The starting design is a 78-residue minibinder that rests two helices against a Fur family transcriptional regulator from Sulfolobaceae.

Target sequence: MEVELANILRSHGLKVTPQRLSILRILYKGGHFSGEQIYNELKKSEPSISLSTVYNTLNSLTEAGILNAFEINGITWYEIKRDLHINVYCQDTNQIIDITNIDLKFLYEELEKMGIYTKTLNIVAIAECSKLLRENQIGTS

Starting binder: NLEAQFEAAKQKRDELNQKYKKQMMRLQEIKKKLGPGDMKAWEKVKKNIAKDYQVKRQEIQVQIEYLFKEIAKLEAAQ

Folding the sequences together gives this model.
């Protein structure tokens, strides 16, 4: 785990630091996390960590292309960057779930036809999910 | 100050979560005593309580997010 996370950091042009490793360990468990949730988790093992360190580390990991960030209802959520997928916010359960079984690559192709060479594409759906939850327990937020 | 507000908002969230947990425990106890004709009403009450909780929790989460970002910006501006 530690060697793999360090290699991910290096391959994206980042120095290996304890803070970057700690945040990656949290996010590589899977799911979606707000900055405050990551801060609270880190405080358990790193009581002196500051809010600015967490916020700046999340921003640098996102700018480096290791994390993806998206906004739902005024909250920024972080996840490990993956192939294009849909993040569904379930209003009835207050959960964020991933839909990854739809081929979405045609969206990049259509944008390229328009001359738009996409660096980041985020798809957020706001929904009611009572039927979906019995099939896809991918993560909670 | 902002740090005091941040801690107060987190405490308010904890209190809301504890209240919701107690409400759900009470609803489960009531469910054990229900006849078949009362189940629809029970589901409606449960849904309303869950909706109220999620609205209030979301409002607190937005407040916490604002405070988190503002404190982080002030710390970085030194």

All structures and binding effects here are computed, and none is measured.

The binder's second helix makes most of the contacts. Its Phe68 lies against target Gly35, Glu36, Tyr39, Leu51 and Tyr55, while its Glu65 and Glu75 hydrogen-bond to the target's backbone. From the first helix, binder Arg13 forms a salt bridge with target Glu36. Each step applies swaps to the parent sequence, meaning the best design so far.

## Step 1: I64R+E75Q

Re: I64R+E75Q on this binder, the prediction is much looser binding. In the parent, binder Ile64 leans on target Glu36, and binder Glu75 hydrogen-bonds to the backbone of target Leu51 and Ser52 and to the serine side chain. The variant has no reliable placement, so neither swap can be singled out. The parent stays.

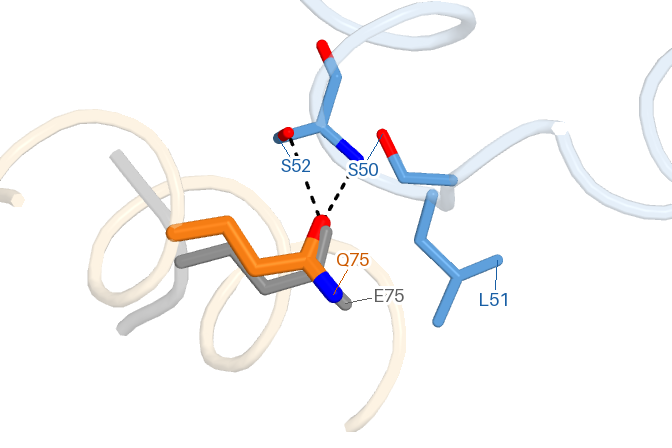
E75Q beside target Ser50, Leu51 and Ser52, with the old side chain gray, the new one orange and the target residues blue. Here and below, any dashes link polar atoms that lie close in one sampled model; the text follows the consensus of the predictions, so the two can differ.

## Step 2: R57E+A72E+E75L

Per the model, R57E+A72E+E75L probably impairs recognition of the target severely. Binder Arg57 has no stable partner, but binder Ala72 sits against target Leu51 and Tyr55, where a charge may be costly to bury. Leucine at binder position 75 also cannot make side-chain hydrogen bonds. Both explanations are inferences, since the variant docks without confidence. It is dropped.

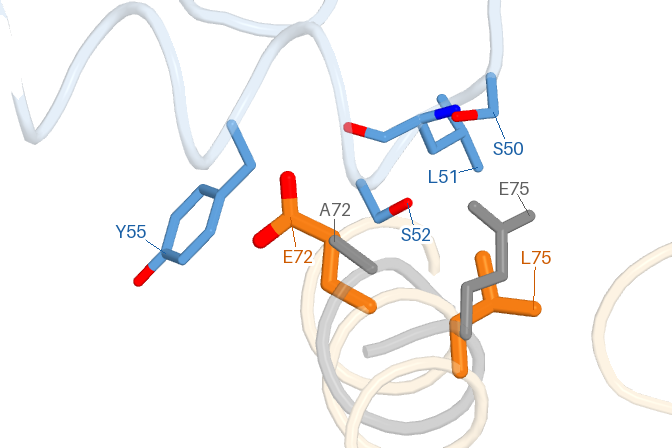
E75L and A72E laid onto the parent's pose, near target Ser50, Leu51, Ser52 and Tyr55.

## Step 3: E65G+E75D

The annotation for E65G+E75D reads: predicted to be a much worse binder. Binder Glu65 normally rests on target Ile75 and bonds to the backbone of target Thr76. Glycine removes that side chain and may loosen the helix, while aspartate shortens the reach of binder position 75. No dependable complex emerges to test either idea, and the parent stands.

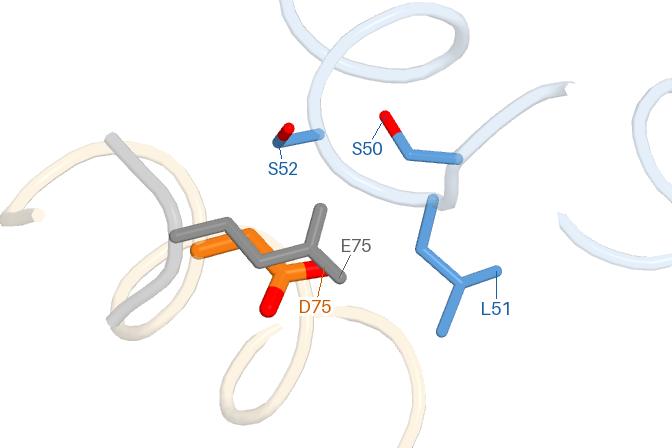
E75D with target Ser50, Leu51 and Ser52.

## Step 4: Q54Y+E65R+E75N

Predicted affinity following Q54Y+E65R+E75N, with the parent sequence as reference, decreases sharply. All three swaps replace hydrogen-bonding residues, including binder Gln54, which reaches the backbone of target Thr93. Arginine at binder position 65 is probably a poor substitute for a hydrogen-bond acceptor, but the binding geometry is too uncertain to tell. Nothing is kept.

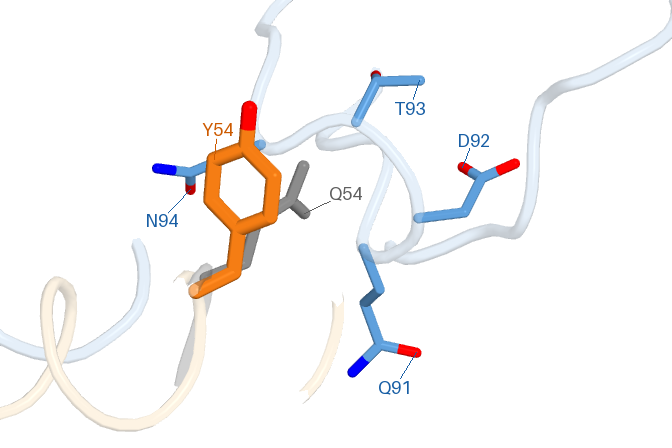
Q54Y superimposed on the parent's pose, beside target Gln91, Asp92, Thr93 and Asn94.

## Step 5: Q58L+E65Q

It seems that Q58L+E65Q, when placed in the parent sequence, is unfavorable to modelled binding. Binder Leu58 settles against target Asn73, and binder Gln65 still touches target Ile75. However, target Thr76 loses its hydrogen bonds to binder positions 65 and 69. Glutamine is close to glutamate in size, so the missing carboxylate may matter, although Q58L could contribute. The parent is retained.

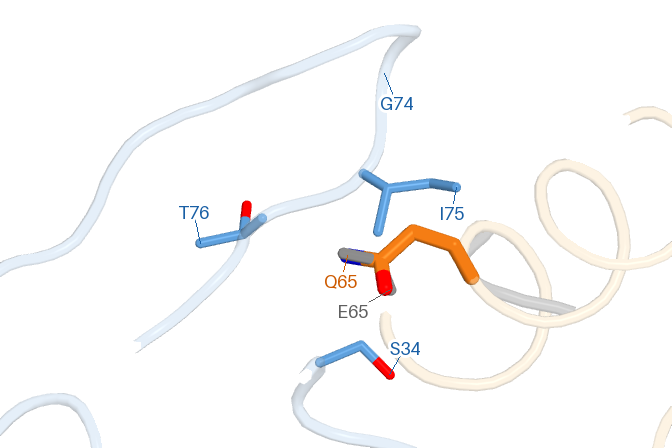
E65Q among target Ser34, Gly74, Ile75 and Thr76.

## Step 6: K10M+Q54A

The computed verdict on K10M+Q54A is inconsequential. Binder position 10 only grazes target Glu36 and Asn40 with either side chain. Binder Ala54 gives up the bond to target Thr93 and touches target Asp92, while binder Gln58 gains a hydrogen bond to target Tyr89. These changes may offset each other, and the parent stays.

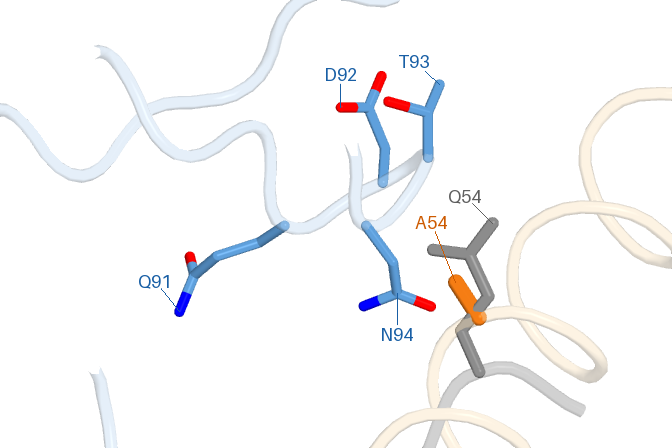
Q54A next to target Gln91, Asp92, Thr93 and Asn94.

## Step 7: F6Y+I64N+F68N

Re: F6Y+I64N+F68N, this variant is expected to bind more loosely. Binder Tyr6 and Asn64 both gain hydrogen bonds to target Glu36. Binder Asn68 keeps target Leu51 and Tyr55 but no longer covers Gly35, Glu36 and Tyr39. The new polar bonds apparently do not repay the loss of broad aromatic packing. The swaps are discarded.

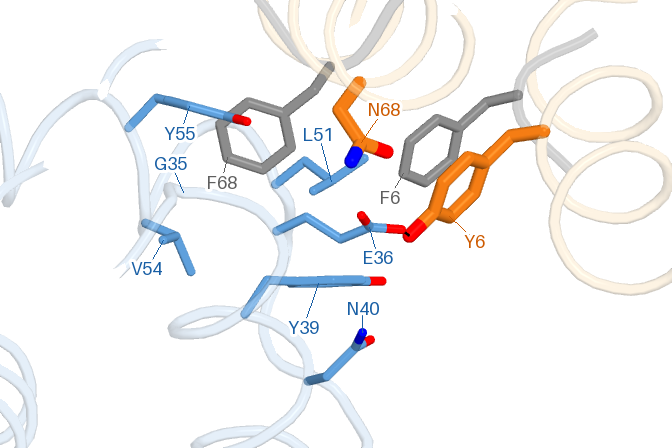
F68N and F6Y against the target patch that includes Glu36, Tyr39, Leu51 and Tyr55.

## Step 8: F6W+E75Y

Per the model, F6W+E75Y probably leaves recognition intact. Binder Trp6 keeps target Leu51 and trades Glu36 for Tyr39. Binder Tyr75 loses the glutamate's hydrogen bonds, and binder Glu65 releases target Thr76. New bonds from binder Gln61 to target Glu36 and from binder Glu65 to target Ser34 may compensate. The parent is unchanged.

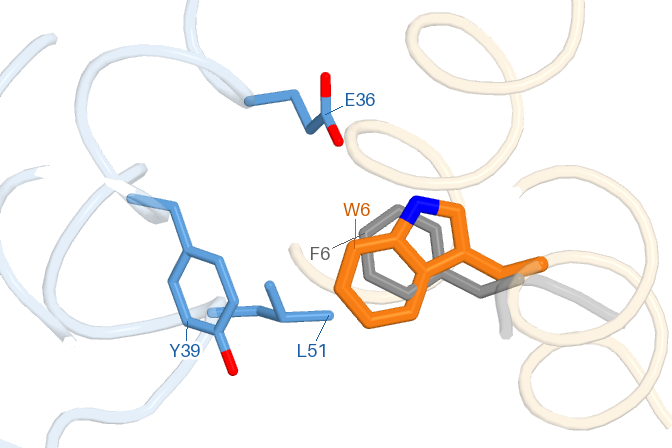
F6W with target Glu36, Tyr39 and Leu51.

## Step 9: Q58N+Q61M

The annotation for Q58N+Q61M reads: predicted to be a better binder. Two glutamines that only skim the target give way to firmer contacts, binder Asn58 with target Asn73 and binder Met61 with target Ile75. Flexible, nonpolar methionine plausibly suits the isoleucine, though the swaps are not tested separately. This variant becomes the parent sequence.

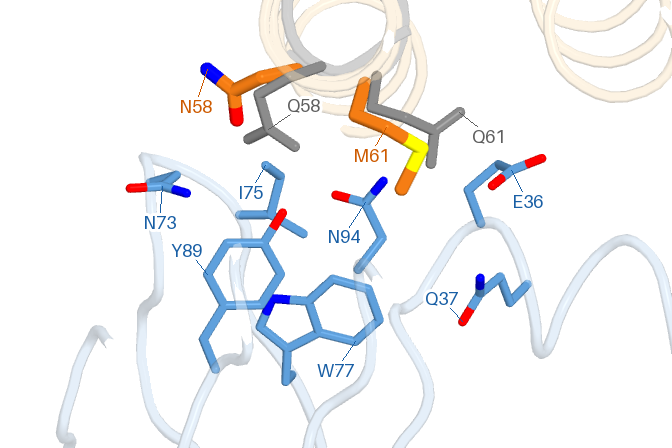
Q58N and Q61M near target residues including Asn73, Ile75, Trp77 and Tyr89.

## Step 10: Q28E+V62A+E75Q

Computed affinity following Q28E+V62A+E75Q increases relative to the parent sequence. Binder position 28 makes no lasting contact either way, and binder Ala62 sheds valine's faint ones. Binder Gln75 keeps the backbone bonds to target Leu51 and Ser52, while binder Gln54 and Arg57 gain hydrogen bonds to target Asn94. The benefit may therefore be indirect. Tolerance of E75Q here also casts suspicion on I64R in step 1. All three swaps carry forward.

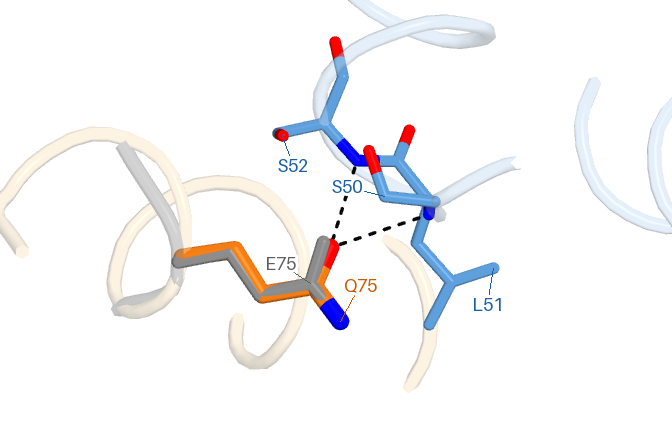
E75Q facing target Ser50, Leu51 and Ser52.

## Step 11: Q54M+A72G

It seems that Q54M+A72G is unfavorable to predicted binding. Binder Met54 touches target Thr93 and Asn94 but lacks glutamine's hydrogen bonds to target Gln91 and Asn94, and binder Arg57 loses its bond too. Binder Gly72 scarcely reaches target Leu51 and Tyr55, so alanine's methyl group may be useful filling. Neither swap is adopted.

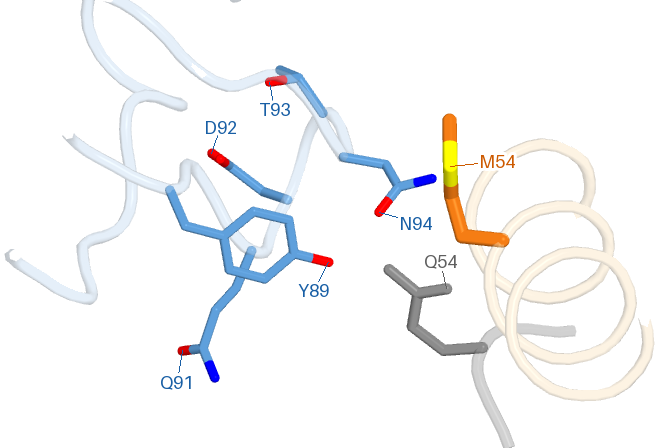
Q54M beside target Tyr89 and Gln91 through Asn94.

## Step 12: N58E+A72L

The computed verdict on N58E+A72L is strongly detrimental. Binder position 58 remains marginal, while binder Leu72 keeps target Leu51 and Tyr55 and adds Ser52. Despite new contacts elsewhere, binder Phe6 leaves target Leu51, and the hydrogen bonds from binder Gln54 to target Asn94 and binder Glu65 to target Thr76 disappear. The bulkier leucine may shift the whole helix. The parent stands.

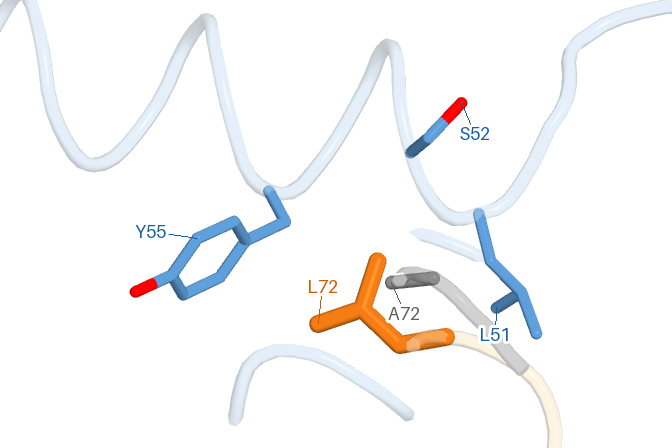
A72L against target Leu51, Ser52 and Tyr55.

## Step 13: K10Q+E65D

Re: K10Q+E65D on this binder, the prediction is tighter binding. Binder Gln10 hydrogen-bonds to target Glu36 and Asn40, where lysine bonds only to Asn40. Binder Asp65 preserves the contacts with target Ile75 and Thr76. Binder Met61, Phe68 and Lys73 now also reach target Trp77, Val54 and Tyr55, respectively, perhaps because the shorter side chains allow closer seating. Both swaps enter the parent sequence.

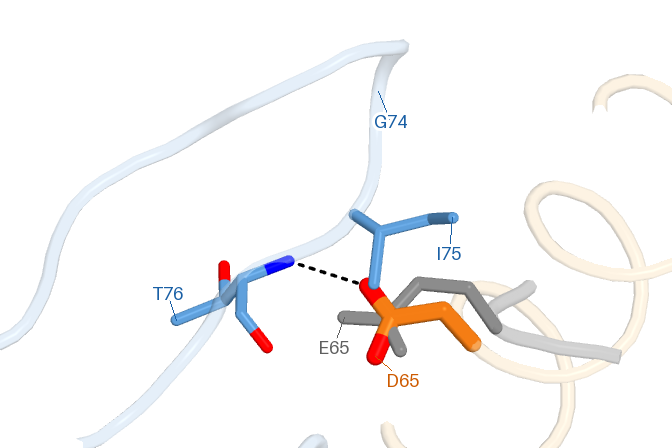
E65D alongside target Gly74, Ile75 and Thr76.

## Step 14: A62P+F68N+Q75R

Per the model, A62P+F68N+Q75R probably impairs recognition greatly. No trustworthy arrangement results, leaving only chemical inference. Proline may disrupt the binder's second helix, asparagine removes its central aromatic ring, and arginine may fit poorly against the backbone of target Leu51 and Ser52. The variant is set aside.

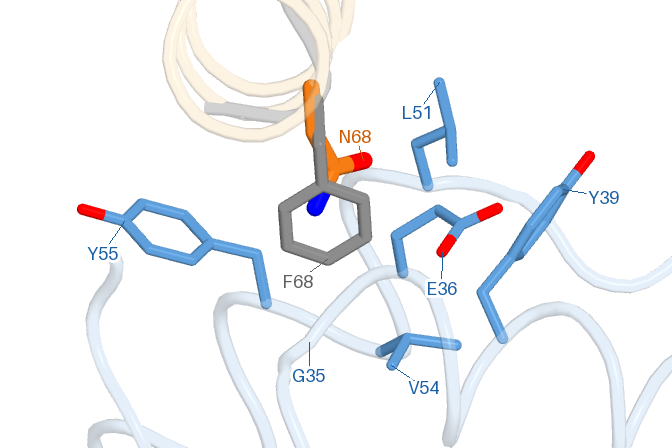
F68N overlaid on the parent's pose, with target Gly35, Glu36, Tyr39, Leu51, Val54 and Tyr55.

## Step 15: Q10S+D65N+A76R

The annotation for Q10S+D65N+A76R reads: expected to be a far worse binder. Binder Ser10 may be too short for target Glu36 and Asn40, binder Asn65 removes the charge near target Thr76, and binder Arg76 adds bulk near target Ser52 and Asn56. The model cannot place the variant with confidence, so the cause remains open. The parent stays.

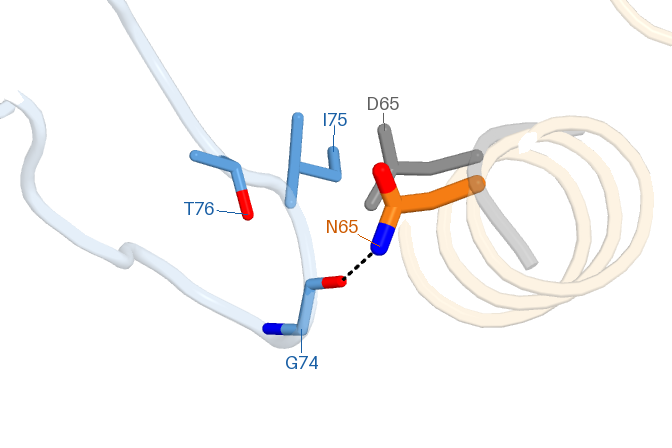
D65N with target Gly74, Ile75 and Thr76.

## Step 16: N48E+Q54A

Predicted affinity following N48E+Q54A is roughly maintained. Binder position 48 has no persistent contact before or after. Binder Gln54 by now only brushes target Tyr89, Gln91 and Asn94, so alanine probably has little to lose. Neither swap is kept.

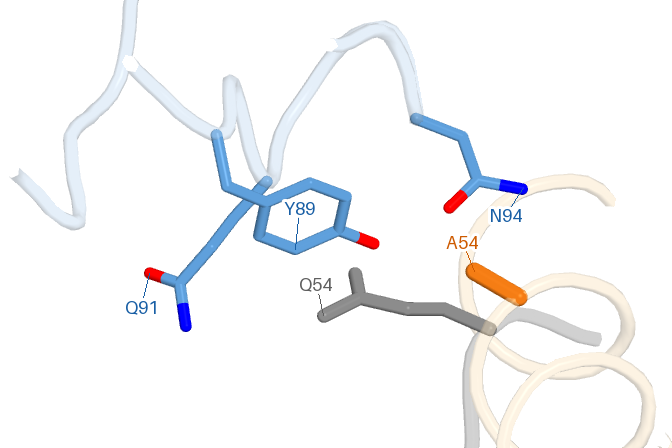
Q54A near target Tyr89, Gln91 and Asn94.

## Final design and target preferences

The best design comes from step 13 and carries K10Q+Q28E+Q58N+Q61M+V62A+E65D+E75Q. It is predicted to bind far better than the start, with a confidently modelled interface.

Final binder: NLEAQFEAAQQKRDELNQKYKKQMMRLEEIKKKLGPGDMKAWEKVKKNIAKDYQVKRNEIMAQIDYLFKEIAKLQAAQ

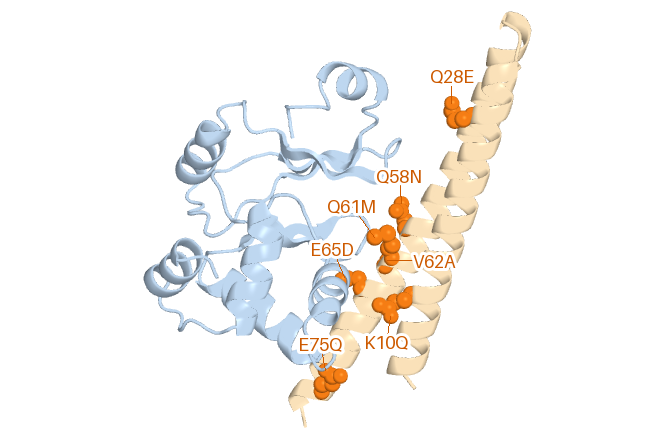
The final complex, with the target pale blue, the binder pale orange and side chains that differ from the start as orange spheres.

The predictions favor nonpolar cover for the target patch around Tyr39, Leu51 and Tyr55, supplied by aromatic Phe68 on the binder with Phe6, Ile71 and a small Ala72 around it. Next to this patch, target Glu36 is met by binder Arg13, Gln10 and Ile64, through charge, hydrogen bonding and packing, respectively.

Along the target strand from Ile75 to Trp77, they favor nonpolar Met61 and an acid at binder position 65, with binder Lys69 also bonding to target Thr76. Glutamine or glutamate at binder position 75 suits the backbone of target Leu51 and Ser52, although tyrosine is tolerated alongside F6W. Binder Gln54 appears dispensable.

The predictions argue against removing the acid at binder position 65, replacing Phe68 with asparagine, or changing Ala72 to glycine, leucine or glutamate. Arginine at binder position 64 and proline within the contact helix also look risky. Every swap is tested in company, so these preferences for single positions remain inferences.